The patch that this binder covered on its target, a pyridoxamine 5'-phosphate oxidase N-terminal domain-containing protein, was made of strands, short helical stretches and a loop rich in proline, glycine and arginine. The binder, a 77-residue miniprotein, lay against it with its first two helices. All structures and binding outcomes here came from a predictive model, and none was measured.

Target sequence: MKEELRARARAVIDGNLYMVLATVGPDGAPWASPVFYATEDGRDFYWMSSPEVTHSRNVAHEPRVSIVLHDSTAKVGTAAPLALYLSARAEELDGDGIPEALRVYPGDPSRGGRPPAPEAVRAPGKWRMYRARVTEYSVICPRDGGPCAEHGLDHEHRTTLEL

Starting binder: GLDRSKVSGFSDKQIDDVENFFLQYYNALLFNSDQSPEEAIDDVADLLLEYYKTYEGEKIDREDAREALQAFEAANQ

The two are predicted to dock like this:
């Protein structure tokens, strides 16, 4: 059961182009942004953004972010699509972090992304590379909605995974 | 539709690249910053020019890049 969930979680990571990034601004207001991501290991997630957009300004204020990945193309009426929830810390990259990010971003060419020139993603360029490093993975527990002896719950809940 | 006269000097691959840069970054700038459409076009054009210089070993004309991006802007109205 857990190993099947891990395989499905990896398939969700590998099968999507965009993730929903949740950030928080100085007033505590939530903000959700779809970002085109790349990851090699499912632990470090990279994307490119202007530092002037709201989610970049929010990350500079509060680096703790939440991420949701799911297969939005799954057919209605089949098995419920797996949603993968990530707790992470995000940061703008500089220095040696930029070539590290560009080794991974934008991922496999079949995904259609284009890499930026390194000069575009460092000052005085107008774009930056970002990294979210995952601290926790979770999914909806497979036993939600019914008795769950493993967690002692009889209602919908999330459970953590090791990836 | 796309005004093909605005992209007549570009190969099919180059047109695909322009479309991808436009779709990925233009709206993000407009809806998440204070930039005007013209400023957003300029920023994406610069990104495209640097991409070709760095990864394709070629120069494209900046005004041609701006024109192509504007054609996609108009086609997406």
């Amino acid at each position: 059961m857990k190993e099947e969930l891990r395989a499905r979680a990896r398939a969700v990571i590998d099968g999507n182009l965009y993730m929903v990034l949740a950030t928080v601004g100085p007033d505590g207001a939530p903000w959700a942004s779809p970002v085109f991501y790349a990851t090699e290991d499912g632990r470090d997630f990279y994307w490119m953004s202007s530092p002037e957009v709201t989610h970049s300004r929010n990350v500079a204020h509060e680096p703790r972010v939440s991420i949701v990945l799911h297969d939005s193309t799954a057919k209605v009426g089949t098995a419920a699509p797996l949603a993968l929830y990530l707790s992470a810390r995000a940061e703008e990259l500089d220095g040696d972090g930029i070539p590290e990010a560009l080794r991974v971003y934008p991922g496999d060419p079949s995904r259609g992304g284009r890499p930026p020139a390194p000069e575009a993603v460092r000052a005085p360029g107008k774009w930056r590379m970002y990294r979210a490093r995952v601290t926790e993975y979770s999914v909806i527990c497979p036993r939600d909605g019914g008795p769950c002896a493993e967690h002692g719950l009889d209602h919908e809940h999330r459970t953590t995974l090791e990836l | 539709g796309l005004d093909r006269s605005k992209v007549s000097g570009f190969s099919d691959k180059q047109i695909d690249d322009v479309e991808n840069f436009f779709l990925q970054y233009y709206n993000a700038l407009l809806f998440n910053s204070d930039q005007s459409p013209e400023e957003a076009i300029d920023d994406v054009a610069d990104l495209l020019l640097e991409y070709y210089k760095t990864y394709e070993g070629e120069k494209i004309d900046r005004e041609d890049a701006r024109e192509a991006l504007q054609a996609f802007e108009a086609a997406n109205q």

At the outset, binder helix 1 gathered D16, D17, N20 and F21 around the target's R114, while helix 2 reached the target's P115 to A117, K126 and W127. Each variant mutated the best binder so far, the incumbent, and was compared with it.

The first variant, Y25K, replaced a helix 1 tyrosine that lay against the target's M48 and W127 and hydrogen-bonded to its Y105. It was predicted to be roughly neutral, and the incumbent stayed. The lysine kept both packing partners and bonded to the backbone of M48, so its long hydrocarbon stem may have stood in for the ring.

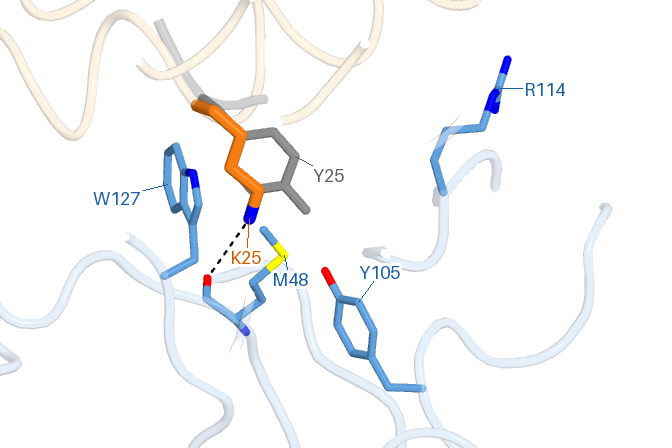
Y25K beside target M48, Y105, R114 and W127, with the old side chain in gray, the new one in orange and target residues in blue. Each close-up shows one of several predicted models, with close polar atoms joined by dashes; only those that persist from model to model count as bonds in the text.

Y25L changed the same tyrosine, together with E50Q in helix 2, where the glutamate only grazed the target's A117, E119 and A120. The pair was predicted to diminish binding sharply, and the model could not place the binder reliably. Leucine lacks the reach and polar tip of tyrosine or lysine, a possible cause, though E50Q may have contributed.

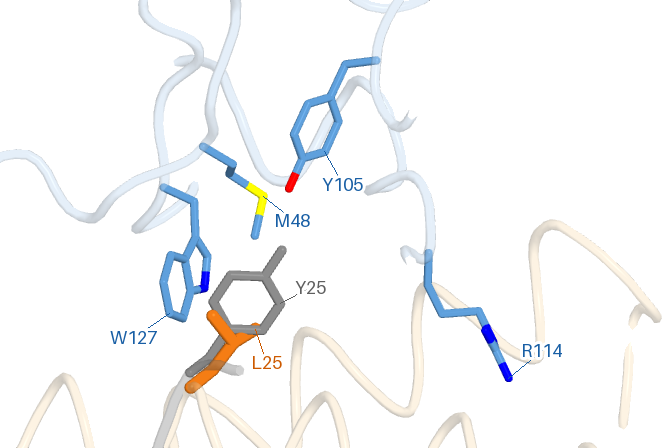
Y25L overlaid on the earlier pose, near target M48, Y105, R114 and W127.

F21L and L47R altered a helix 1 ring resting on the target's R114 and a helix 2 leucine nestled against its M48 and W127. This was a far poorer predicted binder, with no dependable pose. A charge pushed between methionine and tryptophan was a plausible culprit, but neither mutation was tested alone.

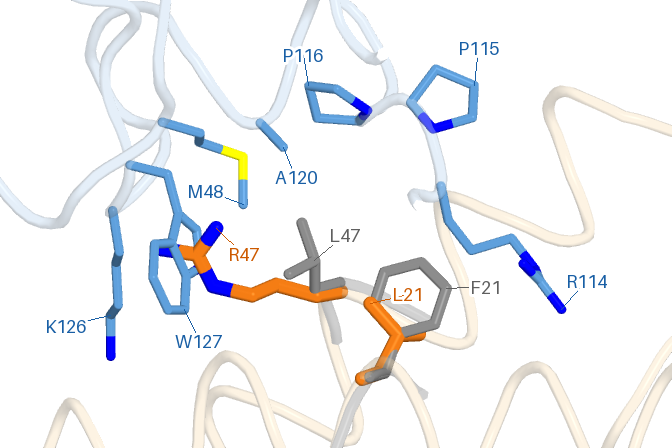
L47R and F21L overlaid on the earlier pose, with target M48, R114, P115 and W127.

Q24N shortened a helix 1 glutamine that brushed the target's Y18, F36, G113 and R114, and T54S trimmed a helix 2 threonine touching its A117. Together they were predicted to boost binding, and both were carried forward. N24 settled against target P106 and S54 kept A117, while binder Y25 and F31 picked up packing on target Y105 and Y18, respectively. The smaller side chains may have let the binder seat more closely.

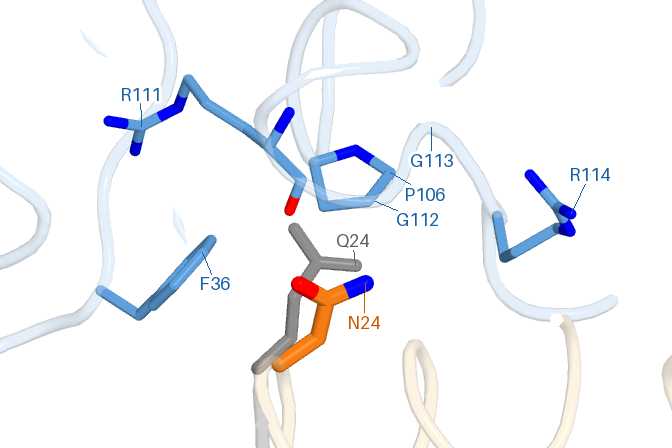
Q24N, with the old binder overlaid on the new pose, among target F36, P106 and R111 to R114.

D46E lengthened a helix 2 aspartate that had no lasting contact with the target. It was predicted to be beneficial and joined the incumbent. The glutamate formed a salt bridge with target K126 and lay against both K126 and W127, and the backbone of binder A28 gained a hydrogen bond to target Y18. One extra methylene apparently brought the same charge within reach of a partner.

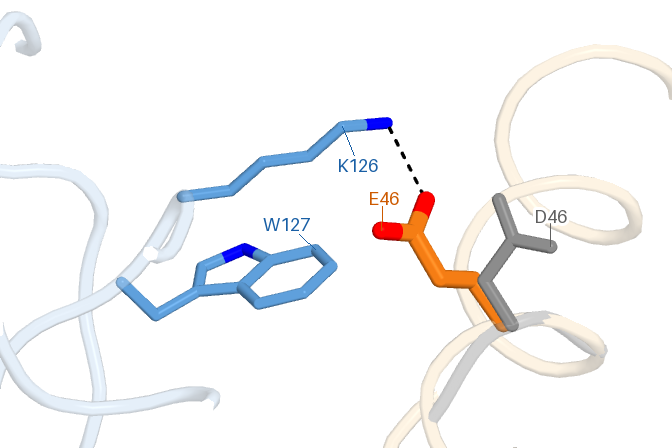
D46E next to target K126 and W127.

Next came N20A and N32Q, both in helix 1. N20 had rested on the target's G112 and R114, while N32 had touched its H55 and bonded to the backbone of its P34. The variant was a better predicted binder and became the incumbent. Alanine preserved the contacts of N20, and Q32 kept H55 while hydrogen-bonding to target S49 and the M48 backbone. Binder N24 gained a bond to the backbone of target R114, though binder D16 lost its salt bridge to that arginine. Glutamine's reach and alanine's preference for helices could each have helped.

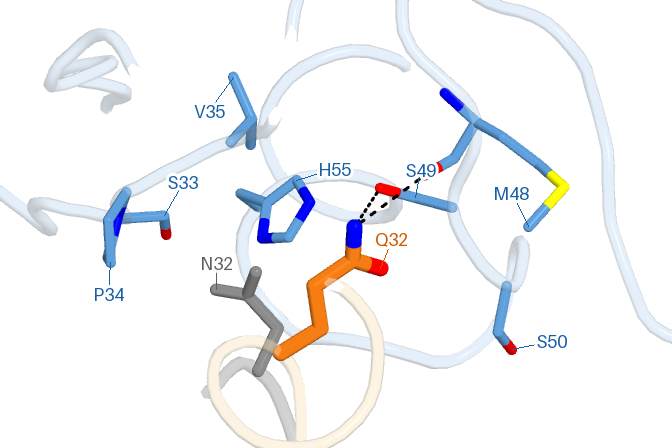
N32Q with target P34, M48, S49 and H55.

F31L, E50L and A74E changed a helix 1 ring lying on the target's Y18 and P34, a glutamate skimming its A117, and a helix 3 alanine with no regular contact. The trio was predicted to be strongly deleterious, and no convincing complex emerged. Aromatic rings stack well on tyrosine and proline, so losing F31 was a reasonable suspect, although unproven.

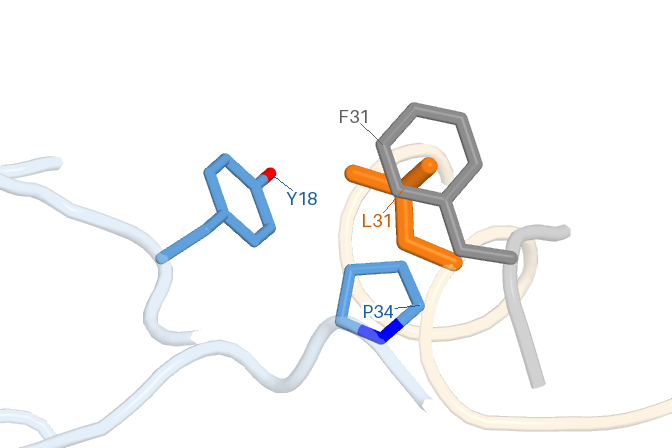
F31L beside target Y18 and P34.

Y25K was then tried on the current incumbent, where the tyrosine packed against the target's M48 and Y105 and bonded to the backbone of its R114. This time it was predicted to diminish binding greatly, leaving the pose uncertain. The tyrosine had changed partners since the first variant, and lysine presumably could not fill its new role. A mutation tolerated in one background need not be tolerated in another.

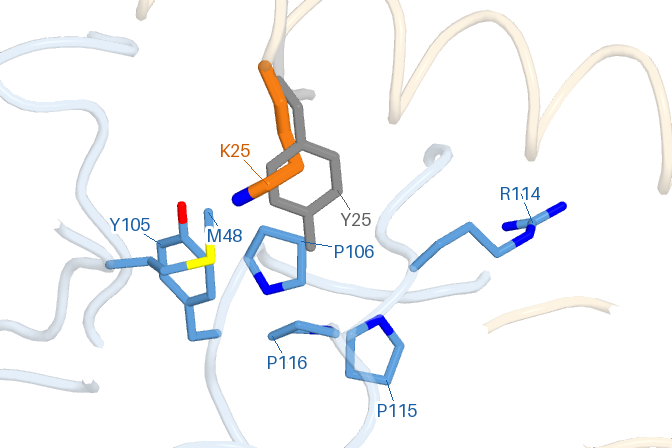
Y25K overlaid on the earlier pose, near target M48, Y105, P106 and R114.

Another variant combined F21I, at the ring on target R114, with E50L, at the glutamate skimming target A117, and F72V, at a helix 3 position without steady target contact. It was predicted to boost binding, and all three mutations were kept. I21 still lay on R114, V72 stayed out of the interface, and L50 packed against target E119 and A120. Binder K53 now formed a salt bridge with E119, and binder L23 reached target R111, while binder A28 lost its packing on target F36. Removing an acid beside E119 may have relieved repulsion, but the credit could not be divided. Evidently L50 was acceptable in at least this combination.

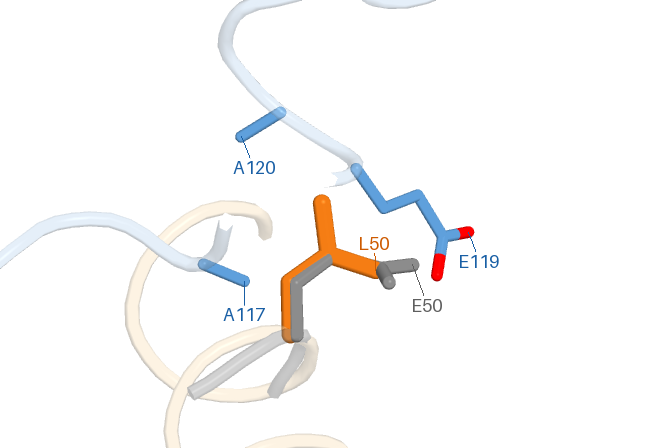
E50L with target A117, E119 and A120.

L23Y, E46R and Y51I replaced the leucine on target R111, the glutamate paired with target K126, and a helix 2 tyrosine on target R114. The result was a much poorer predicted binder that could not be docked with confidence. Reversing the charge opposite K126 probably hurt, though the other two mutations also disturbed contacting residues.

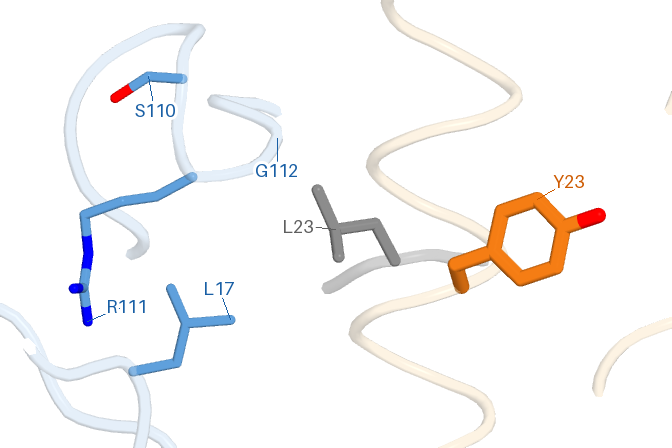
L23Y overlaid on the earlier pose, near target L17, S110, R111 and G112.

E19I and A71V changed residues with no stable hold on the target. They came with N24Q, at an asparagine that by now touched the target's P106 and G112 and bonded to the backbone of its R111 and R114. The set was predicted to be deleterious. I19 and V71 found no partners, while Q24 kept the R114 bond but shifted to target F36, G113 and Y105. Binder A20, L23 and Y25 lost their packing on target G112, R111 and Y105, respectively. The longer amide may have nudged helix 1 off the loop, consistent with the earlier gain in the variant carrying Q24N.

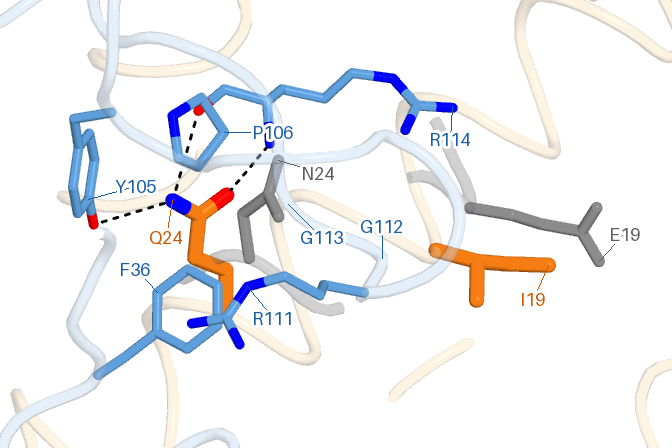
N24Q and E19I, with target F36, Y105, P106 and R111 to R114.

A20K enlarged the alanine against the target's G112 and R114, and Q32L replaced the glutamine that bonded to its S49 and touched its H55. The two were predicted to diminish binding severely, with no trustworthy pose. Lysine would bring bulk and positive charge to an arginine-rich loop, and leucine's side chain cannot hydrogen-bond, so either could have been responsible.

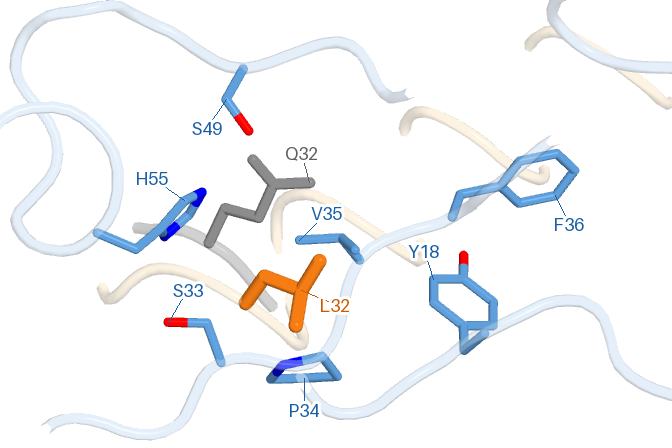
Q32L overlaid on the earlier pose, near target Y18, P34, S49 and H55.

Y25R revisited the tyrosine against target M48, Y105 and R114, alongside A28N, at an alanine whose backbone bonded to target Y18. This variant was predicted to be highly deleterious. The binder moved, neither new residue held a steady contact, and binder A20, L23 and N24 lost packing on the loop. The middle of helix 1 may have been too snugly seated to accept a new charge and extra bulk together.

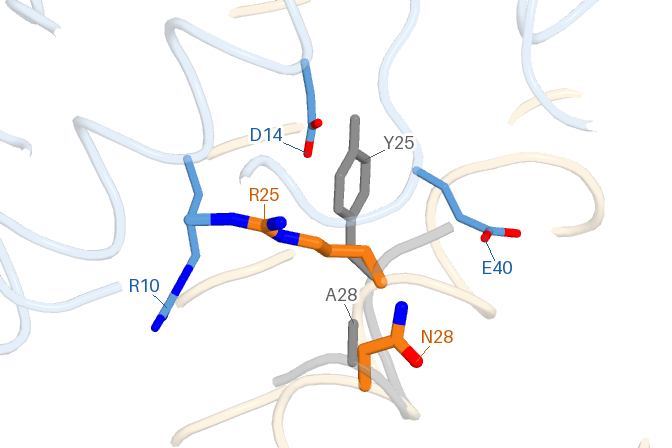
Y25R and A28N, with the old binder overlaid on the new pose, and target R10, D14 and E40.

F31I swapped out the ring on the target's Y18 and P34, while E46Q neutralized the partner of its K126. The outcome was a far poorer predicted binder whose placement was unreliable. Losing the flat ring, the salt bridge or both could explain it, and each echoed an earlier setback at the same position.

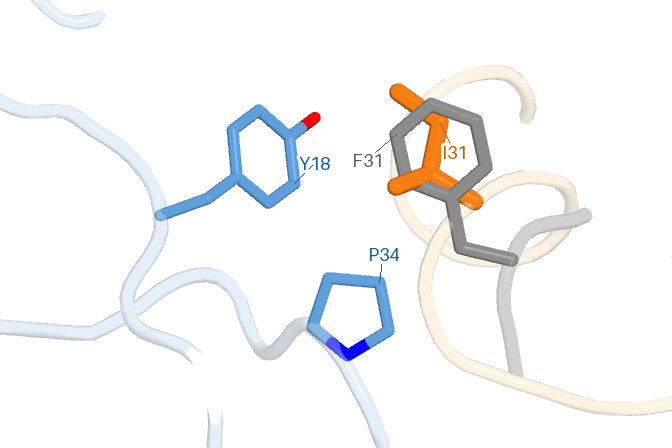
F31I beside target Y18 and P34.

L47F, on its own, enlarged the leucine against the target's M48 and W127. It was predicted to diminish binding markedly. The phenylalanine kept both partners and added target P116, and binder D43 and Y51 also gained packing. However, binder A20, L23 and N24 lost theirs on target G112, R111 and P106. The larger ring may have tilted the binder, buying contact along helix 2 at the expense of helix 1.

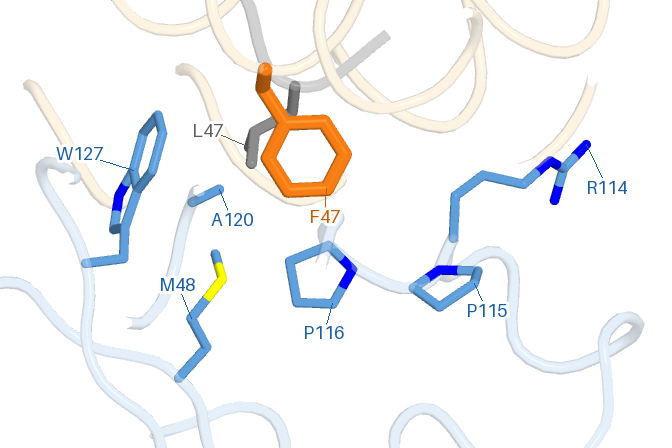
L47F among target M48, P115, P116 and W127.

L29F, D43T and L47A altered three residues that all leaned on the target's W127, with D43 also salt-bridged to its K126 and L47 touching its M48. They were predicted to be very deleterious, and the model settled on no credible pose. Enlarging one neighbor of the tryptophan, shrinking another and removing a charge probably disrupted the fit around it.

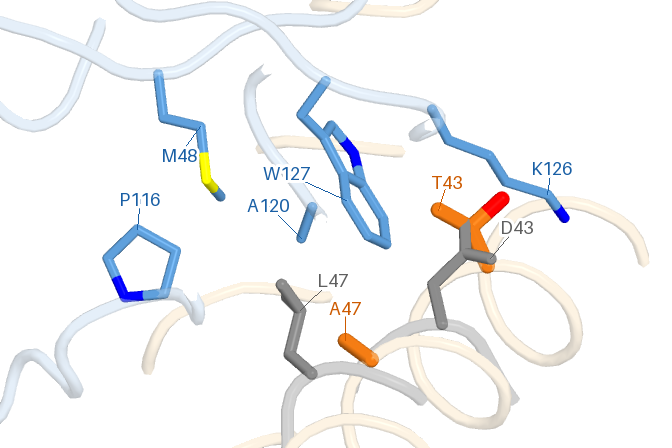
L47A and D43T overlaid on the earlier pose, near target M48, P116, K126 and W127.

The best design overall was thus the incumbent carrying N20A, F21I, Q24N, N32Q, D46E, E50L, T54S and F72V. It was a far better predicted binder than the starting design, with a confidently modelled interface.

Final binder: GLDRSKVSGFSDKQIDDVEAIFLNYYNALLFQSDQSPEEAIDDVAELLLLYYKSYEGEKIDREDAREALQAVEAANQ

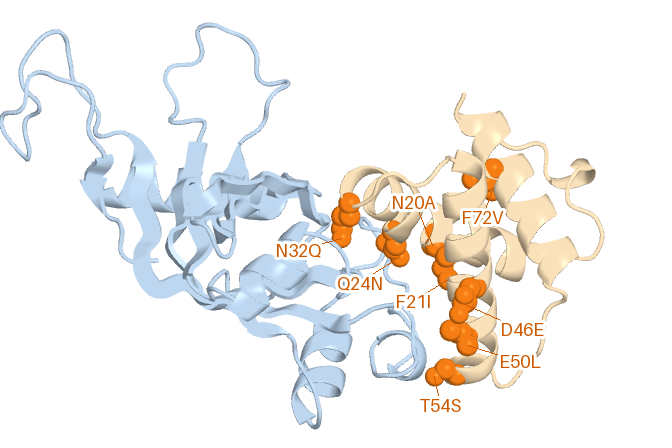
The whole final complex, with the target in pale blue, the binder in pale orange and side chains that differ from the start as orange spheres.

For this target, the predictions favored a helix 1 fitted closely to the arginine-bearing loop. That meant a small A20, a short amide at binder position 24 to bond with the loop's backbone, and hydrophobic I21 and L23 along target R114 and R111, with binder D17 pairing with R114. Further along, they favored aromatic Y25 against target M48 and Y105, aromatic F31 on target Y18 and P34, and polar Q32 reaching target S49.

On helix 2, they favored acids at positions 43 and 46 facing target K126, and a leucine at 47 that joined binder L29 against target W127. Binder L50 and K53 suited target E119, while binder Y51, S54 and Y55 covered the target from R114 to A117.

The clearest things to avoid, from single mutations, were phenylalanine at binder position 47 and, once the interface had developed, lysine at 25. Combined mutations also argued, less firmly, against losing the ring at 31, the acid at 46 or the amide at 32, and against adding bulk at 20, 24 or 28. A new contact was no guarantee of better predicted binding, especially when helix 1 lost some of its hold on the loop in exchange.